# Single substitutions in a minibinder against a Fusobacterium YwqK family antitoxin

The target was the toxin-antitoxin system YwqK family antitoxin from Fusobacterium.

Target sequence: MRKKFKMLLLIVGALTLFSACSSTQSDIRGEGNQRALAMAASKTLKKPIIYEKKWKTTGKVAMMDTFTDGKVEGEFRRYYINGNLIMRGYFKDGVVDGIWEDYYPNGKLIMSGYMRGHKKIGKWKYYDENGKLLGEVPYEQIPKEIIDINQTNLANFWKDIKDGK

Starting binder sequence: MITDDDKLEKRTIIQQFLYDEDGNVVVTISLTINDYVNKKTGEKKEQIILQIDFKDESDGDEQ

Computed backbone of the complex, before any changes:
Amino acid sequence: MRKKFKMLLLIVGALTLFSACSSTQSDIRGEGNQRALAMAASKTLKKPIIYEKKWKTTGKVAMMDTFTDGKVEGEFRRYYINGNLIMRGYFKDGVVDGIWEDYYPNGKLIMSGYMRGHKKIGKWKYYDENGKLLGEVPYEQIPKEIIDINQTNLANFWKDIKDGK
Amino acid sequence: MITDDDKLEKRTIIQQFLYDEDGNVVVTISLTINDYVNKKTGEKKEQIILQIDFKDESDGDEQ
């Protein structure tokens, strides 16, 4: 409890100083500045800090990123406006590494597999919208129609973010 | 990493507000501290979430 209170004071103090130094709301509105704040907090507190951005329209989480020791490190997630996952993965040493999952808007998996150094490795499972496993193949052999669904979902996500939703 | 075996034991939410010249809240900074306990092992985990919410999202958008 005292540890959490000290952690609060440090974070609030850093956020207050950041706001004063960066001038007011116009500087802190930049997503890059918000991420920089979470990153700095992770280094100052020596604890992982999760940054969350919400959809303005629904208040549900849109993006989650983890910062550790002043760098992007750990789990990240992106969400549809309906609150279901679009994707999740992990950063290690600034690159995507580990388990990767992409999802349909209904909450079922599109595909899953492993990443190493931004590269897809091994075999990847892919599914239809009903959750039926369609195959397990190297990523490059996943049918283009499946890949295109995922790419469309992600493009729509970024458009909605840019449009302030 | 928080998994399905981790149960939320306590949630603490702490907020700070930034104000405009008229005294209206224009930025809300939220720190959430989630304390979990693993249902199988009793292992405790702490998760710290930072959120920054703006009252006026239109400053960056064209109408």

Both the structures and the effects on binding were computed with a model rather than measured.

## 1. E to F at position 46

The first variant changed E to F at position 46, in the binder's third strand, where the glutamate formed a salt bridge with target K47. It was predicted to bind worse than the starting design, which remained the baseline. The variant could not be placed reliably on the target. Loss of the charge pairing was a plausible cause.

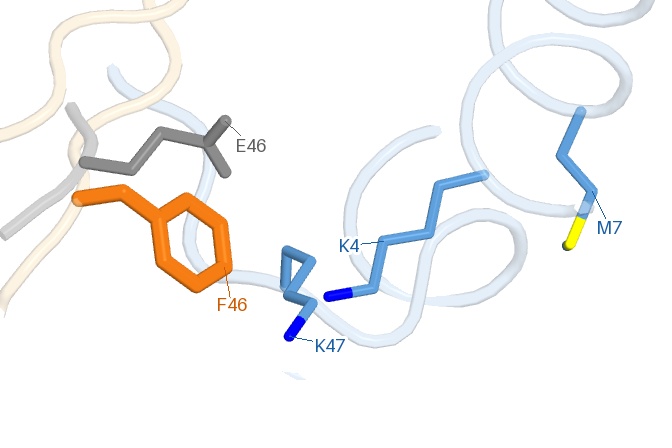
E to F at binder position 46, with the old side chain in gray, the new one in orange, and target K4, M7 and K47 in blue. Here and below, any dashes link polar atoms that lie close in one sampled model; the text goes by what most predictions agree on, which may be fewer bonds.

## 2. K to V at position 10

Binder K10, in the first strand, had no consistent contact with the target and was replaced with V. Predicted affinity was essentially unchanged, and the substitution was not kept. Valine also failed to engage the target, which probably explained why the lost charge mattered little.

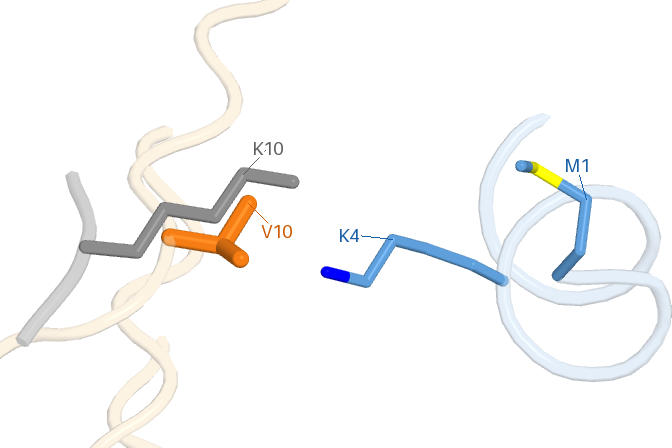
K to V at binder position 10, shown with target M1 and K4.

## 3. L to Q at position 31

In the second strand, L was changed to Q at position 31, where the leucine rested against the target's helical residues L8 and I11. The predicted effect was negative, so leucine stayed. No dependable binding mode emerged for the variant. A polar amide was probably a poor partner for these two aliphatic side chains, which cannot satisfy its hydrogen bonds.

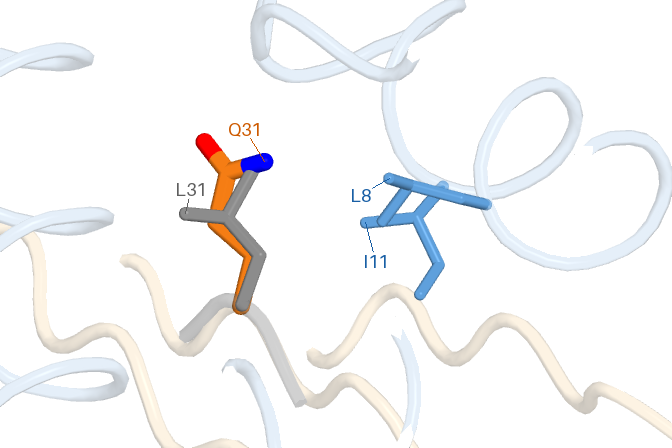
L to Q at binder position 31, shown with target L8 and I11.

## 4. E to K at position 57

Substituting E to K at position 57 reversed the charge of a binder loop residue that only grazed target R29 and K56. Predicted binding was about the same, and the baseline stood. The lysine brushed target R29, while binder D56 gained a salt bridge with target K56. Position 57 appeared too peripheral for its charge to count.

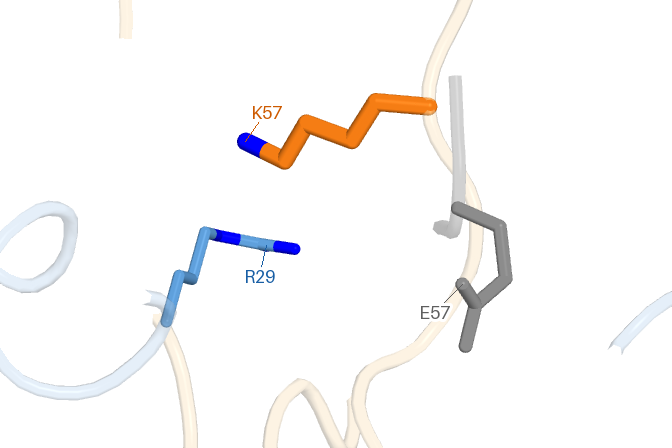
E to K at binder position 57, shown with target R29 and with the old binder superimposed on the new pose.

## 5. I to V at position 52

Binder I52, a third-strand residue in contact with target I28 and Q34, was shortened to V. This was predicted to strengthen binding, and the variant became the baseline. Valine kept the contact with target Q34 but no longer reached I28, and binder E46 gained a salt bridge with target K4. Removing one carbon may have eased a tight fit while preserving the β-branching that suits a strand.

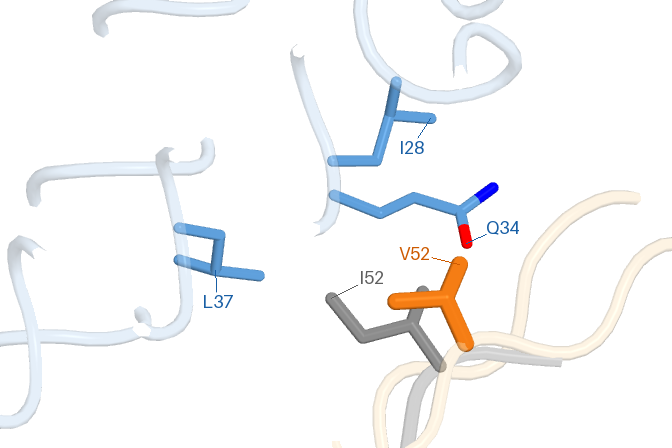
I to V at binder position 52, shown with target I28, Q34 and L37.

## 6. G to Q at position 60

G was changed to Q at position 60, a binder loop site with no lasting target contact. The predicted effect was neutral, and glycine was retained. Glutamine found no stable partner either. Elsewhere, binder T12 met target K4 and binder L31 met target M7, while the salt bridge between binder E46 and target K4 disappeared. These changes presumably either balanced out or carried little weight.

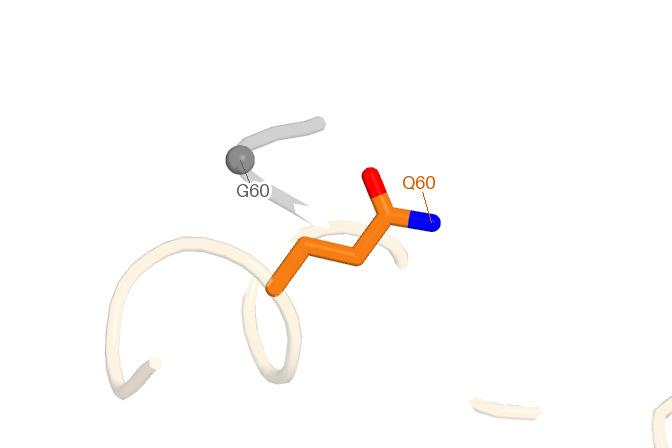
G to Q at binder position 60, with the old binder superimposed on the new pose and no target residue near enough to draw.

## 7. M to E at position 1

The binder's N-terminal methionine, which made only glancing contact with target E75, was replaced with E. The variant was predicted to bind about as well as the baseline and was set aside. The glutamate held no persistent contact, suggesting that this end of the chain contributed little.

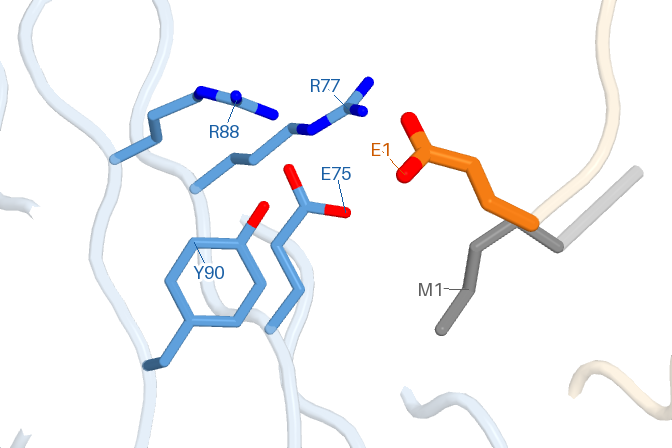
M to E at binder position 1, shown with target E75, R77, R88 and Y90.

## 8. V to H at position 52

This variant changed V to H at position 52, where the valine lay against target Q34. Predicted affinity was far lower, and valine was kept. The modelled complex was too uncertain to assign new contacts. The larger, polar imidazole ring may not have fitted a site that accommodated a compact aliphatic side chain.

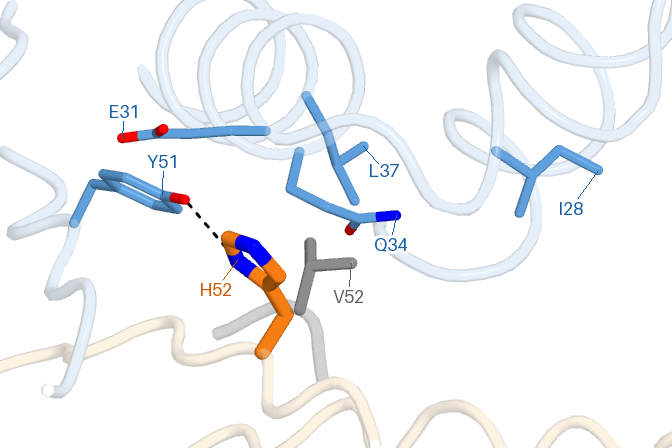
V to H at binder position 52, shown with target I28, E31, Q34, L37 and Y51.

## 9. I to F at position 48

I was changed to F at position 48 in the third strand. The isoleucine touched target K47 and I49, and its backbone was hydrogen-bonded to that of target I50. Predicted binding was comparable, so the baseline was unchanged. Phenylalanine preserved these interactions and also reached target M7 and I11. Binder L18 gained contact with target Q25, and binder E46 lost its salt bridge with target K4. The site seemed to have room for a ring, but the added contacts brought no net benefit.

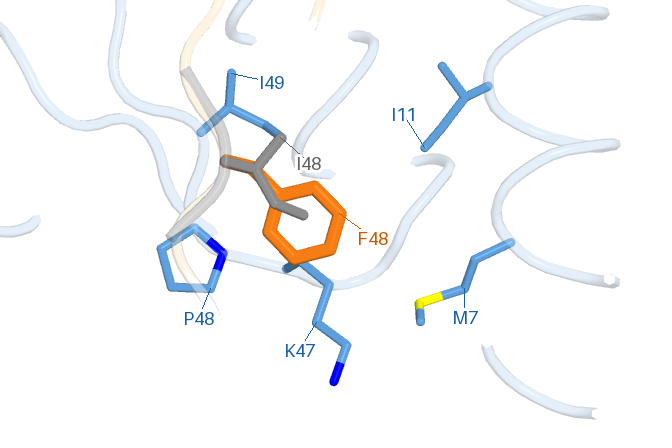
I to F at binder position 48, shown with target M7, I11, K47, P48 and I49.

## 10. Q to T at position 51

Binder Q51, in the third strand, lay against target E52 and formed a hydrogen bond with it. Changing Q to T at this position had a positive predicted effect, and the substitution was carried forward. Threonine still touched target E52 but lacked the hydrogen bond, so the contacts did not explain the gain. One possibility was that threonine's preference for β-structure steadied the strand that paired with the target.

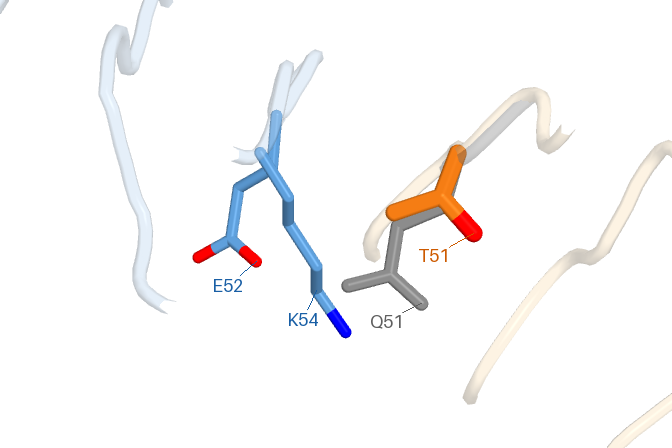
Q to T at binder position 51, shown with target E52 and K54.

## 11. F to I at position 54

Further along the third strand, F was changed to I at position 54, where the ring contacted the target loop residues I28 and R29. The variant was predicted to bind better and became the baseline. Isoleucine retained only the contact with target R29. Binder T12 and I14 both gained contact with target F5, and binder L31 switched from target I11 to L8. A smaller, β-branched side chain may have suited the strand and let the binder settle differently against the target.

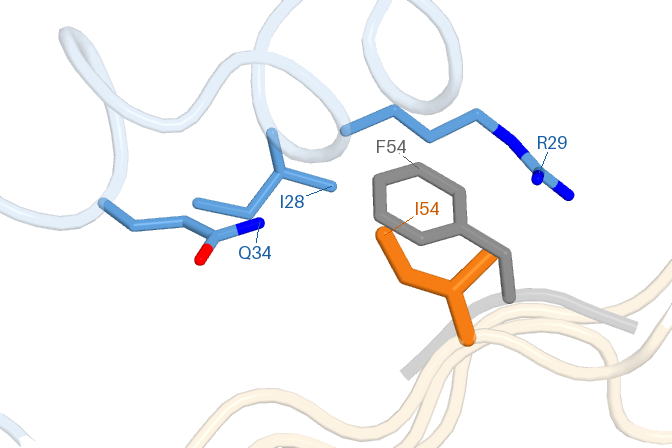
F to I at binder position 54, shown with target I28, R29 and Q34.

## 12. G to Q at position 60

The substitution of G to Q at position 60 recurred, now alongside binder T51 and I54, with the loop glycine still lacking a regular target partner. Predicted affinity hardly moved, and the variant was not adopted. Glutamine again made no sustained contact. Binder Q16, L31 and I33 picked up target L15, I11 and M7, respectively, while the contacts with target F5 and L8 gained in variant 11 were lost. Those particular contacts thus appeared replaceable.

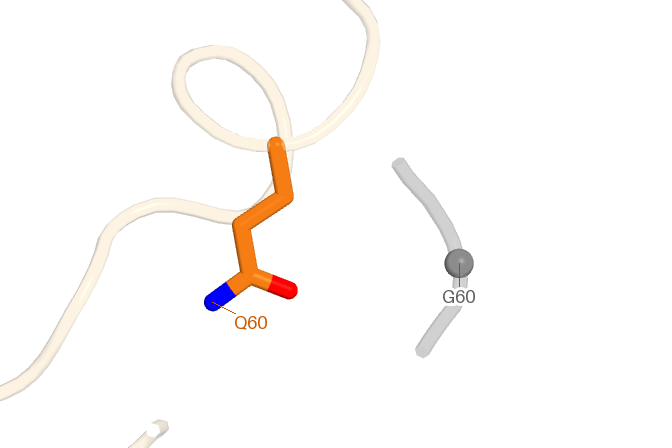
G to Q at binder position 60, with the old binder overlaid on the new pose and no target residue within drawing distance.

## 13. E to L at position 46

E was changed to L at position 46, where the glutamate both lay against target K47 and formed a salt bridge with it. Predicted binding was much weaker, and glutamate stayed. Leucine still touched target K47 but could not pair with its charge, and binder T12 lost contact with target F5. Together with variant 1, this suggested that hydrophobic contact could not stand in for the negative charge here.

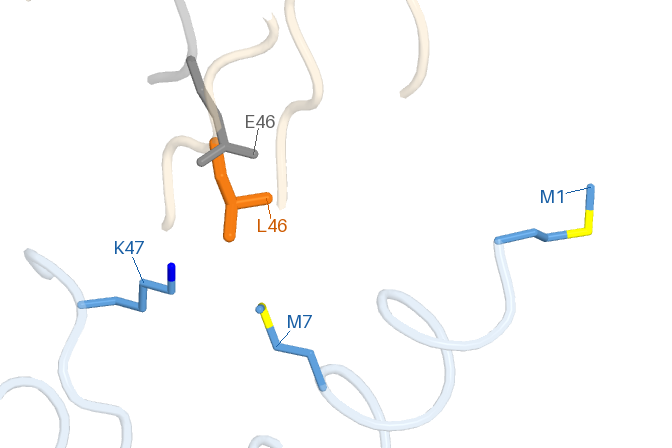
E to L at binder position 46, shown with target M1, M7 and K47.

## 14. V to L at position 52

Binder V52, in contact with target Q34, was replaced with L. This was predicted to weaken binding greatly, and the baseline was retained. No reliable bound arrangement was obtained. Leucine is hydrophobic like valine, so polarity alone could not account for the results at this position. Size and shape offered a likelier explanation, since isoleucine, histidine and leucine are all larger than valine, and the last two also lack β-branching.

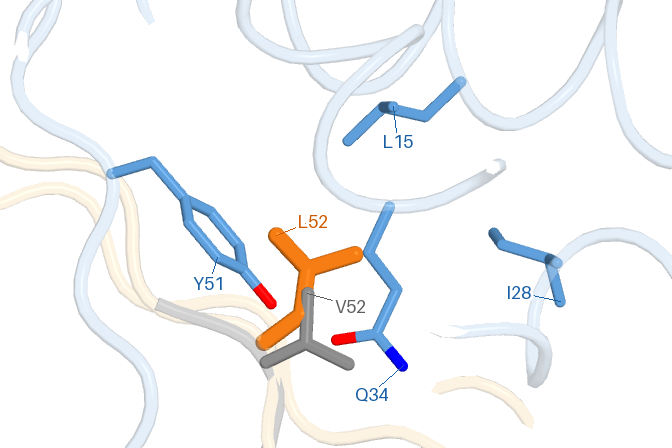
V to L at binder position 52, shown with target L15, I28, Q34 and Y51.

## 15. L to I at position 31

L was changed to I at position 31, where the baseline leucine touched target L8. The variant was predicted to bind similarly and was not taken further. Isoleucine contacted target I11 instead, the binder shifted on the target, and binder T12 lost its contact with target F5. The two equally sized hydrophobic residues seemed to serve this helical surface about equally well.

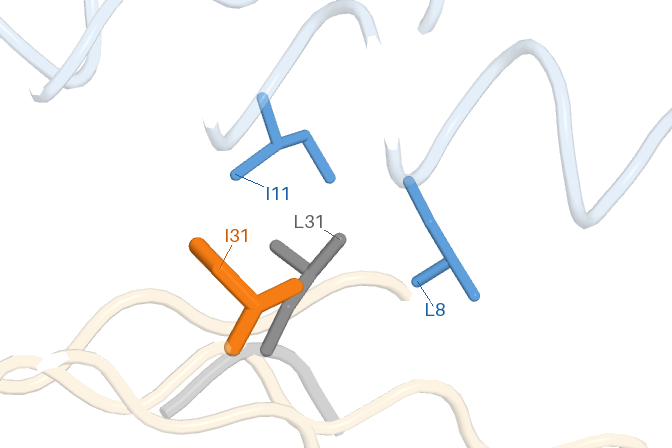
L to I at binder position 31, shown with target L8 and I11.

## 16. I to D at position 54

This variant changed I to D at position 54, where the isoleucine rested on target R29. Predicted affinity was lower, so isoleucine remained. Aspartate maintained the contact with target R29 and even formed a salt bridge with it. However, binder T12 and I14 lost target F5, and binder L31 moved from target L8 to I11. The new charge pair may not have repaid the loss of hydrophobic surface and aspartate's low strand propensity.

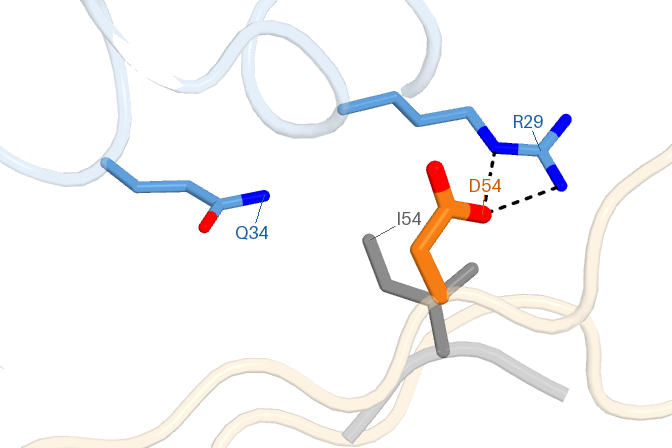
I to D at binder position 54, shown with target R29 and Q34.

## 17. L to F at position 31

Binder L31, lying against target L8, was replaced with F. Predicted binding was stronger, and the substitution was kept. The ring contacted target A41, another helical residue, in place of L8. Its greater reach probably let it fill space beside the small alanine. This fitted a site that preferred hydrophobic residues, having tolerated isoleucine but not glutamine.

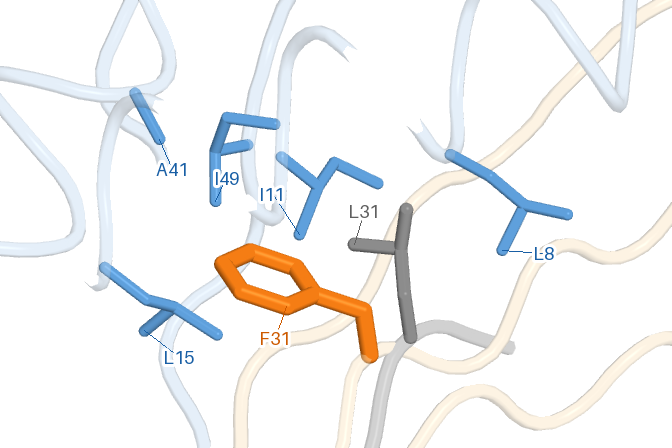
L to F at binder position 31, shown with target L8, I11, L15, A41 and I49.

## Final design and predicted preferences of the target

Variant 17 was the best design overall. It combined L to F at position 31, Q to T at position 51, I to V at position 52 and F to I at position 54. It was predicted to bind far better than the starting design, and its interface was modelled with confidence.

Final binder sequence: MITDDDKLEKRTIIQQFLYDEDGNVVVTISFTINDYVNKKTGEKKEQIILTVDIKDESDGDEQ

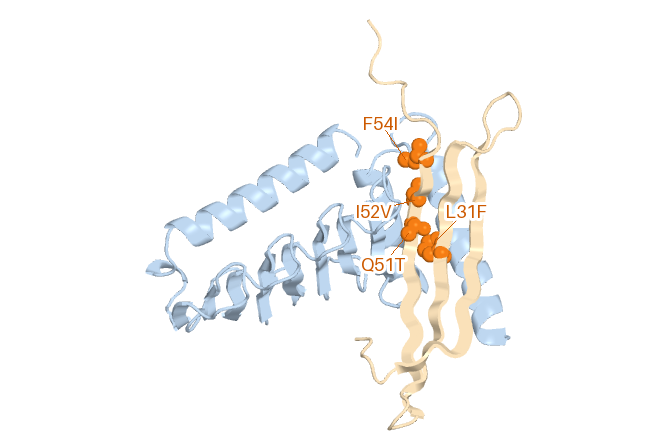
The whole final complex, with the target in pale blue, the binder in pale orange and the side chains that differ from the start as orange spheres.

In the final model, the binder's third strand carried most of the interface. It paired with a target strand through backbone hydrogen bonds from binder I48 to target I50, and from binder L50 to target I50 and E52. Binder Q47 and I49 lay along the same target strand, and the side chain of binder L50 met target L37, A38 and Y51. From the other strands, binder I14 contacted target L8, binder V27 contacted target R29, and binder I29 contacted target L15 and I28. Of these binder positions only 48 was varied, and it accepted either isoleucine or phenylalanine.

Around this strand pairing, the predictions favored a binder with a large hydrophobic ring at position 31, a glutamate at 46 facing target K47, and β-branched residues along the third strand: threonine at 51, valine at 52 and isoleucine at 54. They disfavored polar glutamine at 31, hydrophobic replacements at 46, larger side chains at 52 (especially leucine and histidine), and aspartate at 54 despite its salt bridge. The substitutions at the peripheral binder positions 1, 10, 57 and 60 made little difference. Overall, the predictions favored side chains whose shape and chemistry fitted the site, and additional contacts alone were a poor guide to improvement.